Antibody substitutions against a Parabacteroides nucleotidyltransferase domain protein

How can one binder suit a surface where acidic and basic side chains lie among leucines and aromatic rings? Burying charges costs them their water, while covering nonpolar groups calls for a close fit. This site on a nucleotidyltransferase domain protein from Parabacteroides poses both problems.

Target sequence: MRTKEECTKLINSYKQKLQQEYGIRSLRILGSMARNEQTENSDVDICIEAEPTGLIRFAGLKRFFEELLGCSVDLVRFNDNMDSFFKKQIEKDGFFVF

Starting antibody Fv: VH: EVKLEESGGGLVQPGGSMKLSCAASGFTFSSYFMDWVRQSPEKGLEWVAEIRVKGNNYAIHYAESVKGRFTVSRDDSKSSVYLQMNSLRAEDTGIYYCSGAGREYWGQGTLVTVSA VL: QVVLTQSPGIMSASPGEKVTITCSASSSVQFFYWFQQKPGTSPKLWIYSASLLKSGVPARFRGSGSGTSYSLTISRMEAEDAATYYCQQASFGTSTFGGGTKLEIK

This is the structural model for those sequences.
């Protein structure tokens, strides 16, 4: 099973592309992987802060991470309108990759 | 320890059919995409197919050379991936590997020989 | 479909010699890998993300390149480095391999 550290290394190998082409300002791993508690869960949870983008860019970014990591990815965007309880959980438990 | 073990290879006549199996252990099989890759002395390594996971509705991709003749499937409860090969041709001869977890894990391969 | 062309097909190097193997793509690729394979064994992932060494790969190996032009370099050839090296690109569910480079020790 891929670790948080391995995912971080993979993601950071494309940091410049992610920042320049996708406008990502920061990226966090969430959920069980962020807590080192992953089980037989098939998804990696990723949260990004990014410049506003169209749906096509966001779907392309999900495909990019899935190809990079070889597993299904759940991608969410951090924004001011998200549920306040969920927002606090991300701020508490999210692991910054960059 | 991660292990991938292919089986089901052998001798088959052109036009025949064969089903390969790959049993996985030592990692979270259901979380990772799985691939079939084959190898021959003449062509080296050749990617054959990929099957994704439940979160992707088990999406499948095939190399053009096998599309319509080969079918990949997986059974997550048995940690296994399969390759059904139909309408076999001499150029399908080779060692067939299963590979997973971002190309990190490879089996030992199983030999398929298509010969009259 | 992206065609990967490796060069040379076969080469020899003396111990301590610098080795460079190249892989050219017919169009720009997103994900790029190198594999090492010795006779009678399965391929091993050697370099991923074009430049990151897989755990256990000696530091004398280096991967570089972007777009359509990639290379694998060994700063000082050692006998254990004799093997066949394959490049691979991946693009959203499909992939292709180069034809391989057989590296022999003199």
């Amino acid at each position: 099973m891929r670790t948080k550290e391995e995912c971080t290394k993979l993601i950071n190998s494309y940091k410049q592309k992610l920042q320049q082409e996708y406008g990502i300002r920061s990226l966090r791993i969430l959920g069980s992987m962020a807590r080192n508690e992953q089980t037989e869960n098939s998804d990696v949870d990723i949260c990004i802060e990014a410049e506003p983008t169209g749906l096509i860019r966001f779907a392309g970014l999900k495909r990019f991470f899935e190809e990079l990591l070889g597993c299904s990815v759940d991608l969410v965007r951090f924004n001011d309108n998200m549920d306040s309880f969920f927002k606090k959980q991300i701020e508490k438990d999210g692991f910054f990759v960059f | 320890e991660v292990k991938l073990e292919e089986s089901g290879g052998g001798l088959v006549q052109p036009g025949g059919s064969m089903k390969l199996s790959c049993a996985a252990s030592g990692f979270t099989f259901s979380s990772y995409f799985m691939d079939w890759v084959r190898q021959s002395p003449e062509k080296g390594l050749e990617w054959v197919a990929e099957i994704r996971v439940k979160g992707n509705n088990y999406a499948i991709h095939y190399a053009e050379s096998v599309k319509g003749r080969f079918t990949v499937s997986r059974d997550d409860s048995k940690s296994s991936v399969y390759l059904q090969m139909n309408s076999l041709r001499a150029e399908d001869t080779g060692i067939y590997y299963c590979s997973g977890a971002g190309r990190e894990y490879w089996g030992q391969g199983t030999l398929v020989t298509v010969s009259a | 479909q992206v065609v990967l062309t490796q060069s040379p097909g076969i080469m020899s190097a003396s111990p301590g010699e610098k080795v460079t193997i190249t892989c050219s793509a017919s169009s720009s690729v997103q994900f790029f890998y190198w594999f090492q394979q010795k006779p009678g064994t399965s391929p091993k992932l050697w370099i991923y993300s074009a430049s990151l060494l897989k755990s256990g790969v000696p530091a004398r190996f280096r991967g570089s390149g972007s777009g359509t032009s990639y290379s694998l370099t060994i700063s000082r050839m050692e006998a254990e480095d004799a093997a066949t090296y394959y490049c691979q690109q991946a693009s959203f569910g499909t992939s292709t391999f180069g034809g391989g480079t057989k590296l022999e020790i003199k």

Numbering is sequential along each chain. Binder residues are marked heavy or light; all others are the target's. Every structure and binding effect here is computed, and none is measured. Each round modifies the current lead, initially the starting Fv.

1. Will heavy Arg52Thr + light Phe32Trp + light Leu52Phe let the binder engage the target more strongly? Prediction: No, less strongly. Heavy Arg52 in CDR-H2 forms salt bridges with target Glu66 and Glu67, which threonine cannot replace. Both light positions keep their contacts, so the lost charge pairing is a plausible cause.

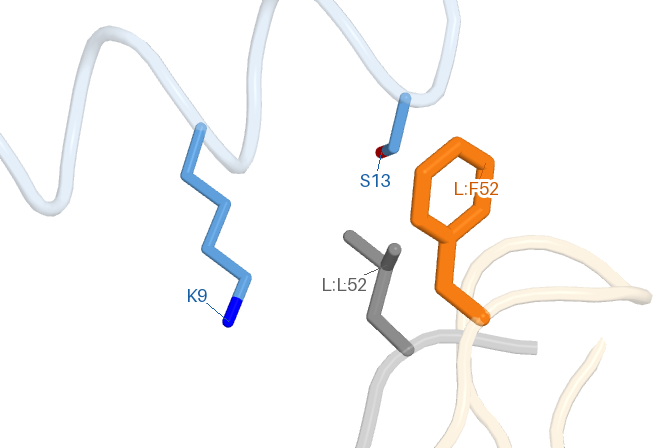
Light Leu52Phe is shown with the old side chain gray, the new one orange and target Lys9 and Ser13 blue. In every panel, a dashed line is a polar contact in that particular model; the text counts only contacts that most of the models share.

2. Could you advise whether light Ser49His weakens or strengthens the binder's grip? Prediction: Weakens it greatly. This CDR-L2 position trades its hydrogen bond to Ser13 for one to Tyr14 and reaches Leu68, while light Gly93 loses its backbone bond to Glu67. The larger ring may displace the light chain.

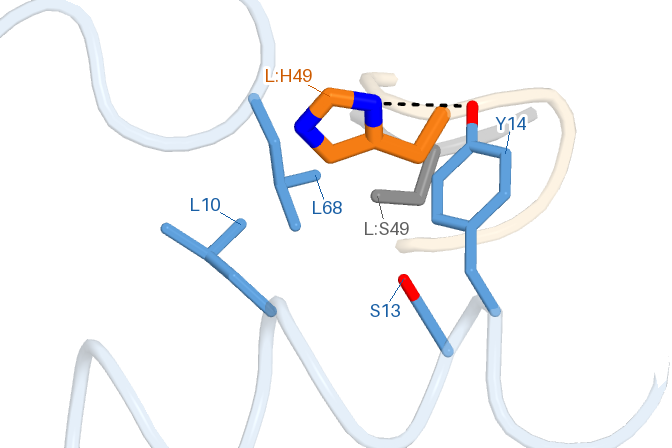
Light Ser49His is shown with target Ser13, Tyr14 and Leu68.

3. Does heavy Phe33Trp + light Gly93Arg weaken the interaction? Prediction: Yes, severely. In the current lead, heavy Phe33 in CDR-H1 rests against Glu66, Gly70 and Cys71, and light Gly93 in CDR-L3 bonds to Glu67. The variant cannot be placed reliably; added bulk at either position might be responsible.

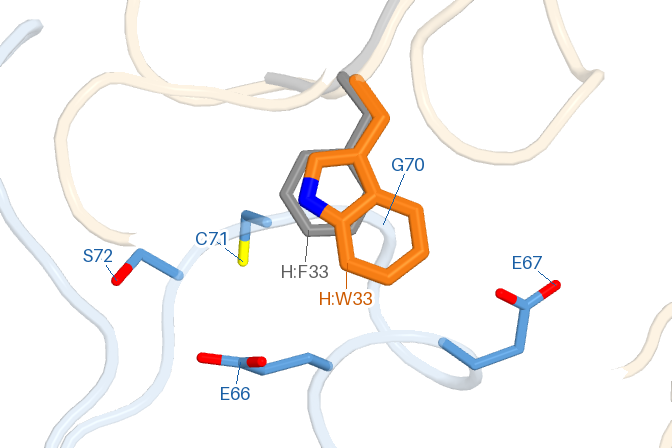
Heavy Phe33Trp is shown with target Glu66, Gly70 and Cys71.

4. Will light Ser49Lys + light Gly93Pro make engagement stronger? Prediction: No, far weaker. No dependable binding arrangement emerges. Lysine may be too long for the serine's place beside Ser13, and proline could distort the backbone that bonds to Glu67.

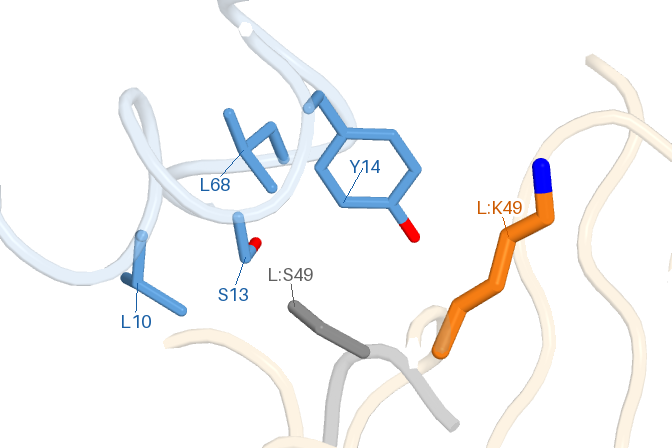
Light Ser49Lys is shown with target Ser13 and Tyr14.

5. Does heavy Phe27Ser + heavy Phe33Gly + light Ser91Phe weaken or strengthen the grip? Prediction: Weakens it greatly. Of the replaced residues, only heavy Phe33 steadily contacts the target. Losing its ring is a reasonable suspect, but the new complex is too uncertain to confirm this.

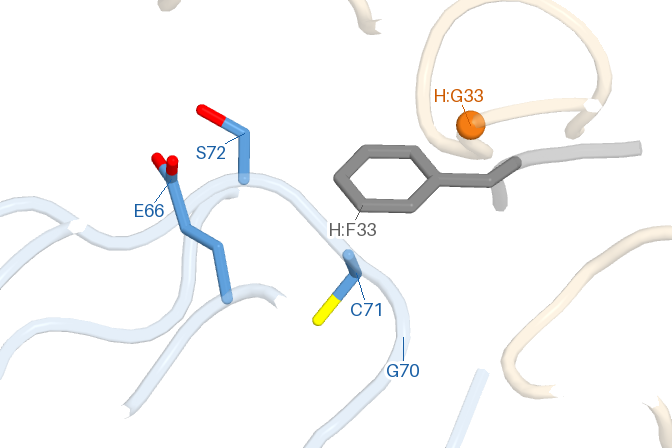
Heavy Phe33Gly is shown with target Glu66, Gly70 and Cys71.

6. Does heavy Ser30Lys + heavy Phe33Trp + light Gln30Leu weaken the interaction? Prediction: Yes, sharply. Heavy Ser30 and light Gln30 only graze the target, and the variant has no trustworthy placement. Heavy Trp33 recurs from round 3, suggesting a poor fit without isolating it.

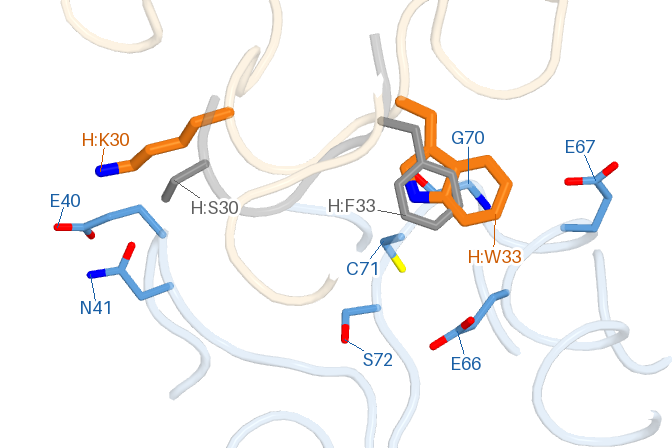
Heavy Phe33Trp + heavy Ser30Lys is shown with target Glu40, Glu66 and Gly70.

7. Will heavy Ser30Asn + heavy Gly55Ala + heavy Gly102Pro let the binder engage more strongly? Prediction: Yes, more strongly. All three positions begin with marginal contacts. Heavy Asn30 now hydrogen-bonds to Asn41, and heavy Pro102 settles against Leu69 and Gly70, while heavy Ala55 remains peripheral. Proline may also stiffen CDR-H3, though credit cannot be divided. This variant becomes the current lead.

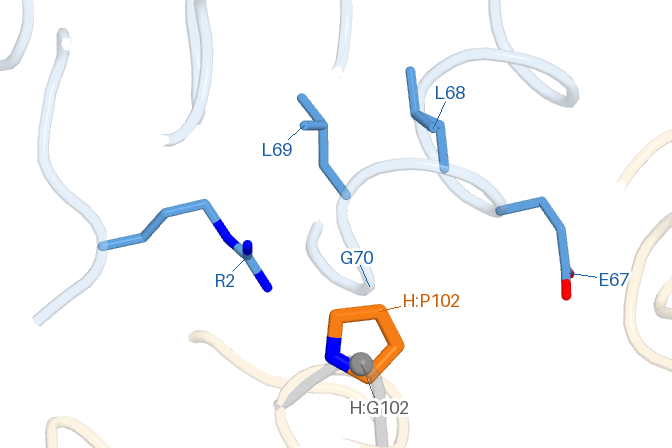
Heavy Gly102Pro is shown with target Arg2, Leu69 and Gly70.

8. Could you advise whether heavy Pro102Tyr weakens or strengthens the grip? Prediction: Weakens it greatly. Tyrosine meets Leu10 and Leu68 instead of Leu69 and Gly70, and neighbouring heavy Ala101 loses its backbone bond to Arg2. A large ring probably reshapes a loop that compact proline suits.

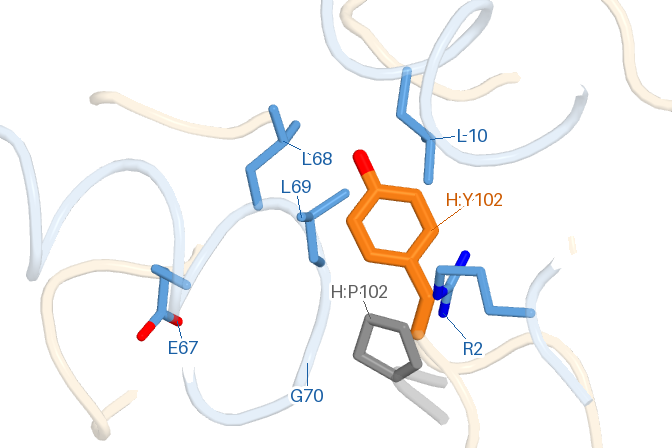
Heavy Pro102Tyr is shown with target Leu10, Leu68, Leu69 and Gly70.

9. Does heavy Val53Ser + light Ser49Val weaken the interaction? Prediction: Yes, severely. Heavy Ser53 gains a hydrogen bond to Ser72, but light Val49, lacking a hydroxyl, gives up the one to Ser13. Heavy Tyr32 also loses its packing against Met1 and Arg2, and heavy Arg52 its bridge to Glu66. The losses apparently outweigh the gains.

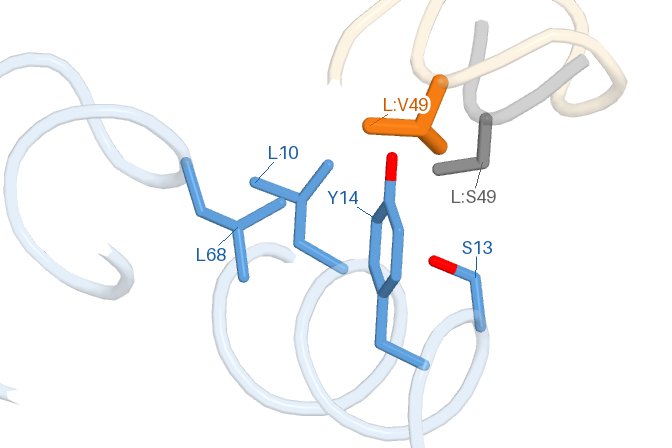
Light Ser49Val is shown with target Leu10, Ser13 and Tyr14.

10. Will heavy Thr28Ser + heavy Asn30Lys + heavy Phe33Tyr make engagement stronger? Prediction: No, about as strong. Heavy Tyr33 preserves most of the ring contacts and bonds to the Cys71 backbone, while heavy Ser28 bonds to that of Met1. Heavy Lys30 exchanges the Asn41 bond for contact with Glu40. These changes may offset one another, and none is kept.

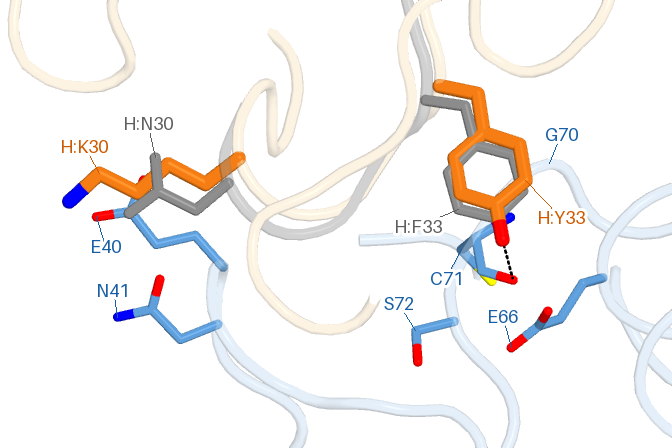
Heavy Phe33Tyr + heavy Asn30Lys is shown with target Glu40, Asn41 and Cys71.

11. Does heavy Ala55Asn + light Leu52Phe weaken or strengthen the grip? Prediction: Strengthens it. In CDR-H2, the heavy Asn55 amide hydrogen-bonds to Asp43, which alanine merely brushes. Light Phe52 lies against Ser13, as leucine does. The new bond is the likelier contributor, and both substitutions join the current lead.

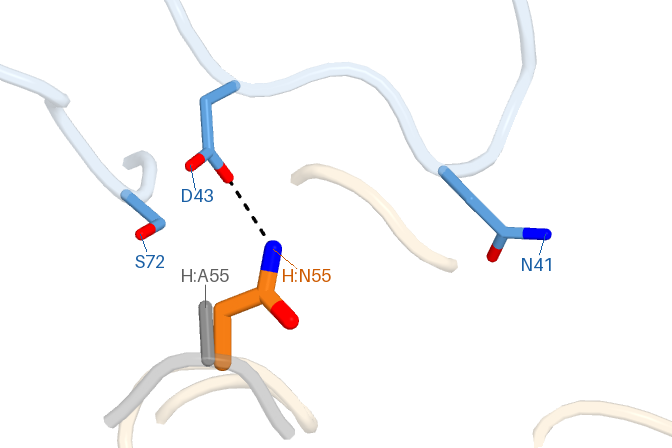
Heavy Ala55Asn is shown with target Asn41, Asp43 and Ser72.

12. Does light Phe31His + light Ser49Tyr weaken the interaction? Prediction: Yes, greatly. Light His31 in CDR-L1 gains hydrogen bonds to Tyr14 and the Phe64 backbone but stops packing against Tyr14, and light Tyr49 loses the Ser13 bond. Either polarity on a hydrophobic patch or bulk beside Ser13 could be costly.

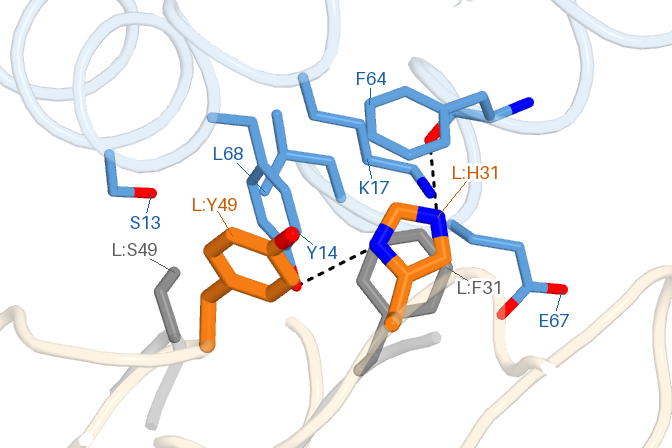
Light Phe31His + light Ser49Tyr is shown with target Ser13, Tyr14 and Phe64.

13. Will heavy Val53Tyr + heavy Asn55Tyr + heavy Glu104Tyr let the binder engage more strongly? Prediction: No, far less strongly. Large rings replace the amide bonded to Asp43 and two residues that skim Ser72 and Arg2. Without a reliable model of the complex, contacts cannot settle the cause.

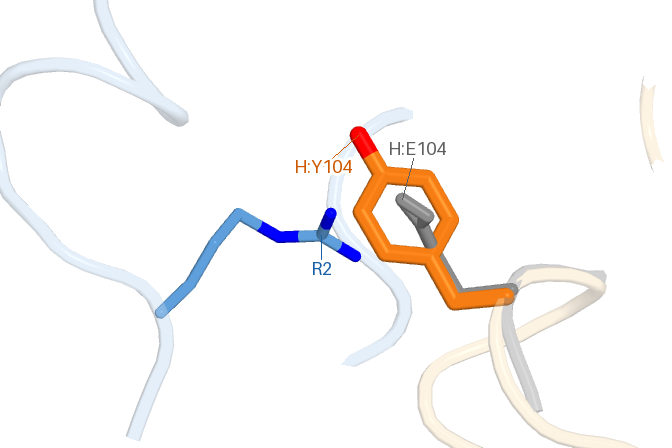
Heavy Glu104Tyr, laid onto the earlier design's pose, is shown with target Arg2.

14. Could you advise whether heavy Ala101Gln weakens or strengthens the grip? Prediction: Neither, the grip is essentially unchanged. This CDR-H3 position bonds to Arg2 through its backbone with either side chain. Elsewhere, new hydrogen bonds to Asn41 and Arg2 may balance losses that include the heavy Arg52 bridge to Glu66. Alanine stays.

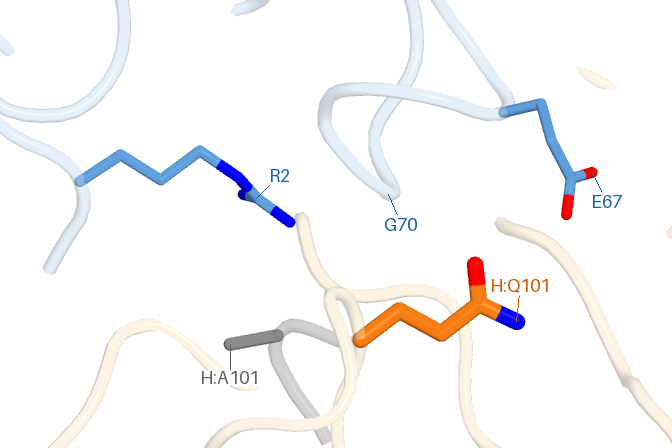
Heavy Ala101Gln is shown with target Arg2, Glu67 and Gly70.

15. Does heavy Asn55Ser + light Ser49Arg + light Ser91Asp weaken the interaction? Prediction: Yes, severely. Heavy Ser55 still bonds to Asp43, light Arg49 shifts its bond to the Ser13 backbone, and light Asp91 loses a faint contact with Glu67. The contacts explain little, though arginine's bulk or repulsion between the acids may matter.

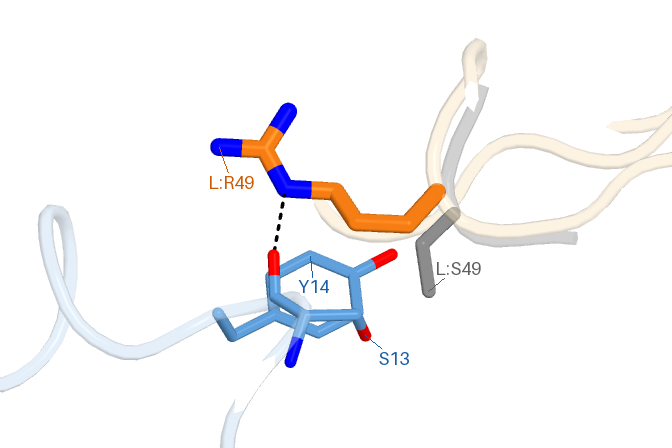
Light Ser49Arg is shown with target Ser13 and Tyr14.

16. Will light Phe31Ile make engagement stronger? Prediction: Yes, stronger. Isoleucine keeps the contacts with Tyr14, Phe64, Glu67 and Leu68. The backbone bond to Tyr14 passes from light Gln30 to light Phe32, and light Ser49 gains packing against Ser13. A smaller hydrophobe may seat the light chain better, although heavy Arg103 loses its Glu67 salt bridge. The current lead takes this substitution.

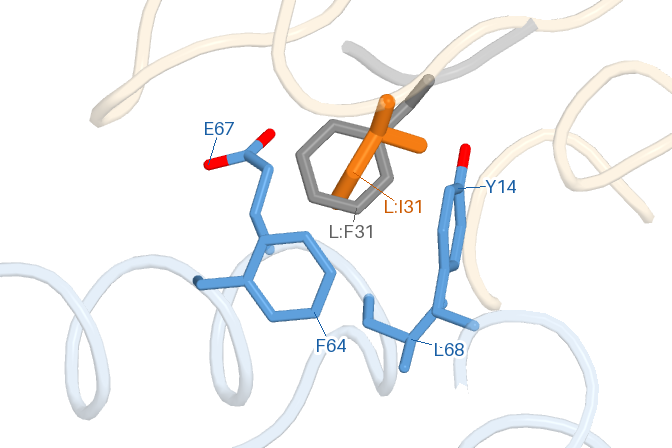
Light Phe31Ile is shown with target Tyr14, Phe64, Glu67 and Leu68.

17. Does heavy Asn55Tyr weaken or strengthen the grip? Prediction: Weakens it. Hydrogen bonds to Asp43 and the Asn41 backbone give way to ring contact with Asp43 and Ser72, probably a poor exchange on such a polar surface.

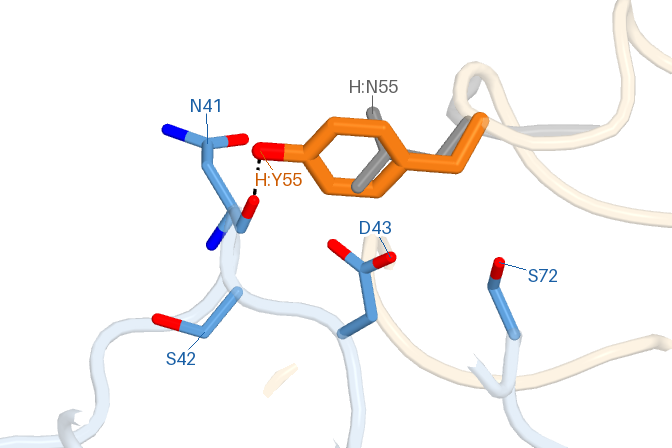
Heavy Asn55Tyr is shown with target Asn41, Asp43 and Ser72.

18. Does light Ile31Arg + light Tyr48Gln weaken the interaction? Prediction: Yes, greatly. A charged residue replaces the isoleucine on the hydrophobic patch, and the framework ring covering Leu10 disappears. Lost nonpolar packing is a plausible reason, but the variant's placement is uncertain.

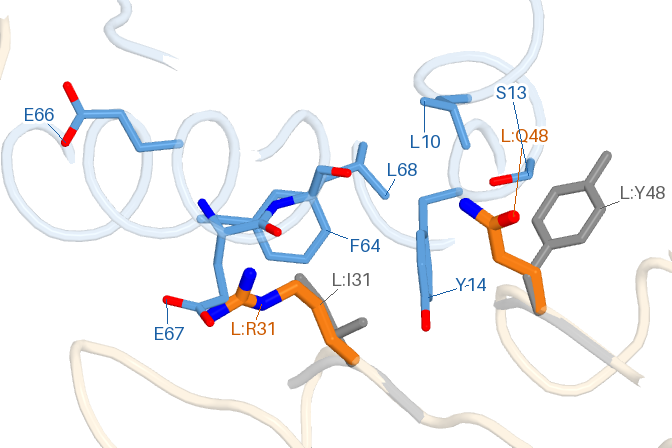
Light Ile31Arg + light Tyr48Gln, laid onto the earlier design's pose, is shown with target Leu10, Tyr14, Phe64 and Leu68.

The best design comes from round 16 and is predicted to bind far better than the start. It carries heavy Ser30Asn + heavy Gly55Asn + heavy Gly102Pro + light Phe31Ile + light Leu52Phe.

Final sequence: VH: EVKLEESGGGLVQPGGSMKLSCAASGFTFNSYFMDWVRQSPEKGLEWVAEIRVKNNNYAIHYAESVKGRFTVSRDDSKSSVYLQMNSLRAEDTGIYYCSGAPREYWGQGTLVTVSA VL: QVVLTQSPGIMSASPGEKVTITCSASSSVQIFYWFQQKPGTSPKLWIYSASFLKSGVPARFRGSGSGTSYSLTISRMEAEDAATYYCQQASFGTSTFGGGTKLEIK

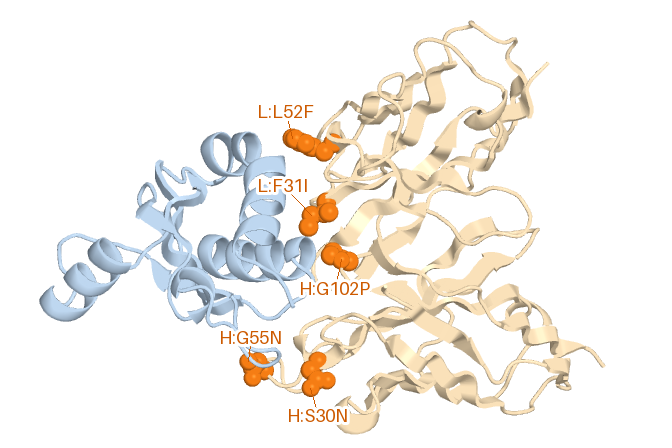
The final complex shows the target pale blue, the binder pale orange and side chains that differ from the start as orange spheres.

On the light chain, the predictions favor a hydrophobe at position 31 against Tyr14, Phe64 and Leu68, with isoleucine ahead of phenylalanine. They also favor small, hydrogen-bonding light Ser49 beside Ser13, with light Tyr48 retained over Leu10. On the heavy chain, they favor phenylalanine or possibly tyrosine at position 33 over Gly70 and Cys71, arginine at 52 facing Glu66 and Glu67, asparagine at 55 bonding to Asp43, and compact proline at 102 against Leu69 and Gly70.

The predictions most directly disfavor histidine at light 49 and tyrosine at heavy 55 or 102. Combined substitutions also caution against other enlargements at light 49, polar residues at light 31, tryptophan or glycine at heavy 33, and replacing light Gly93, whose backbone bonds to Glu67.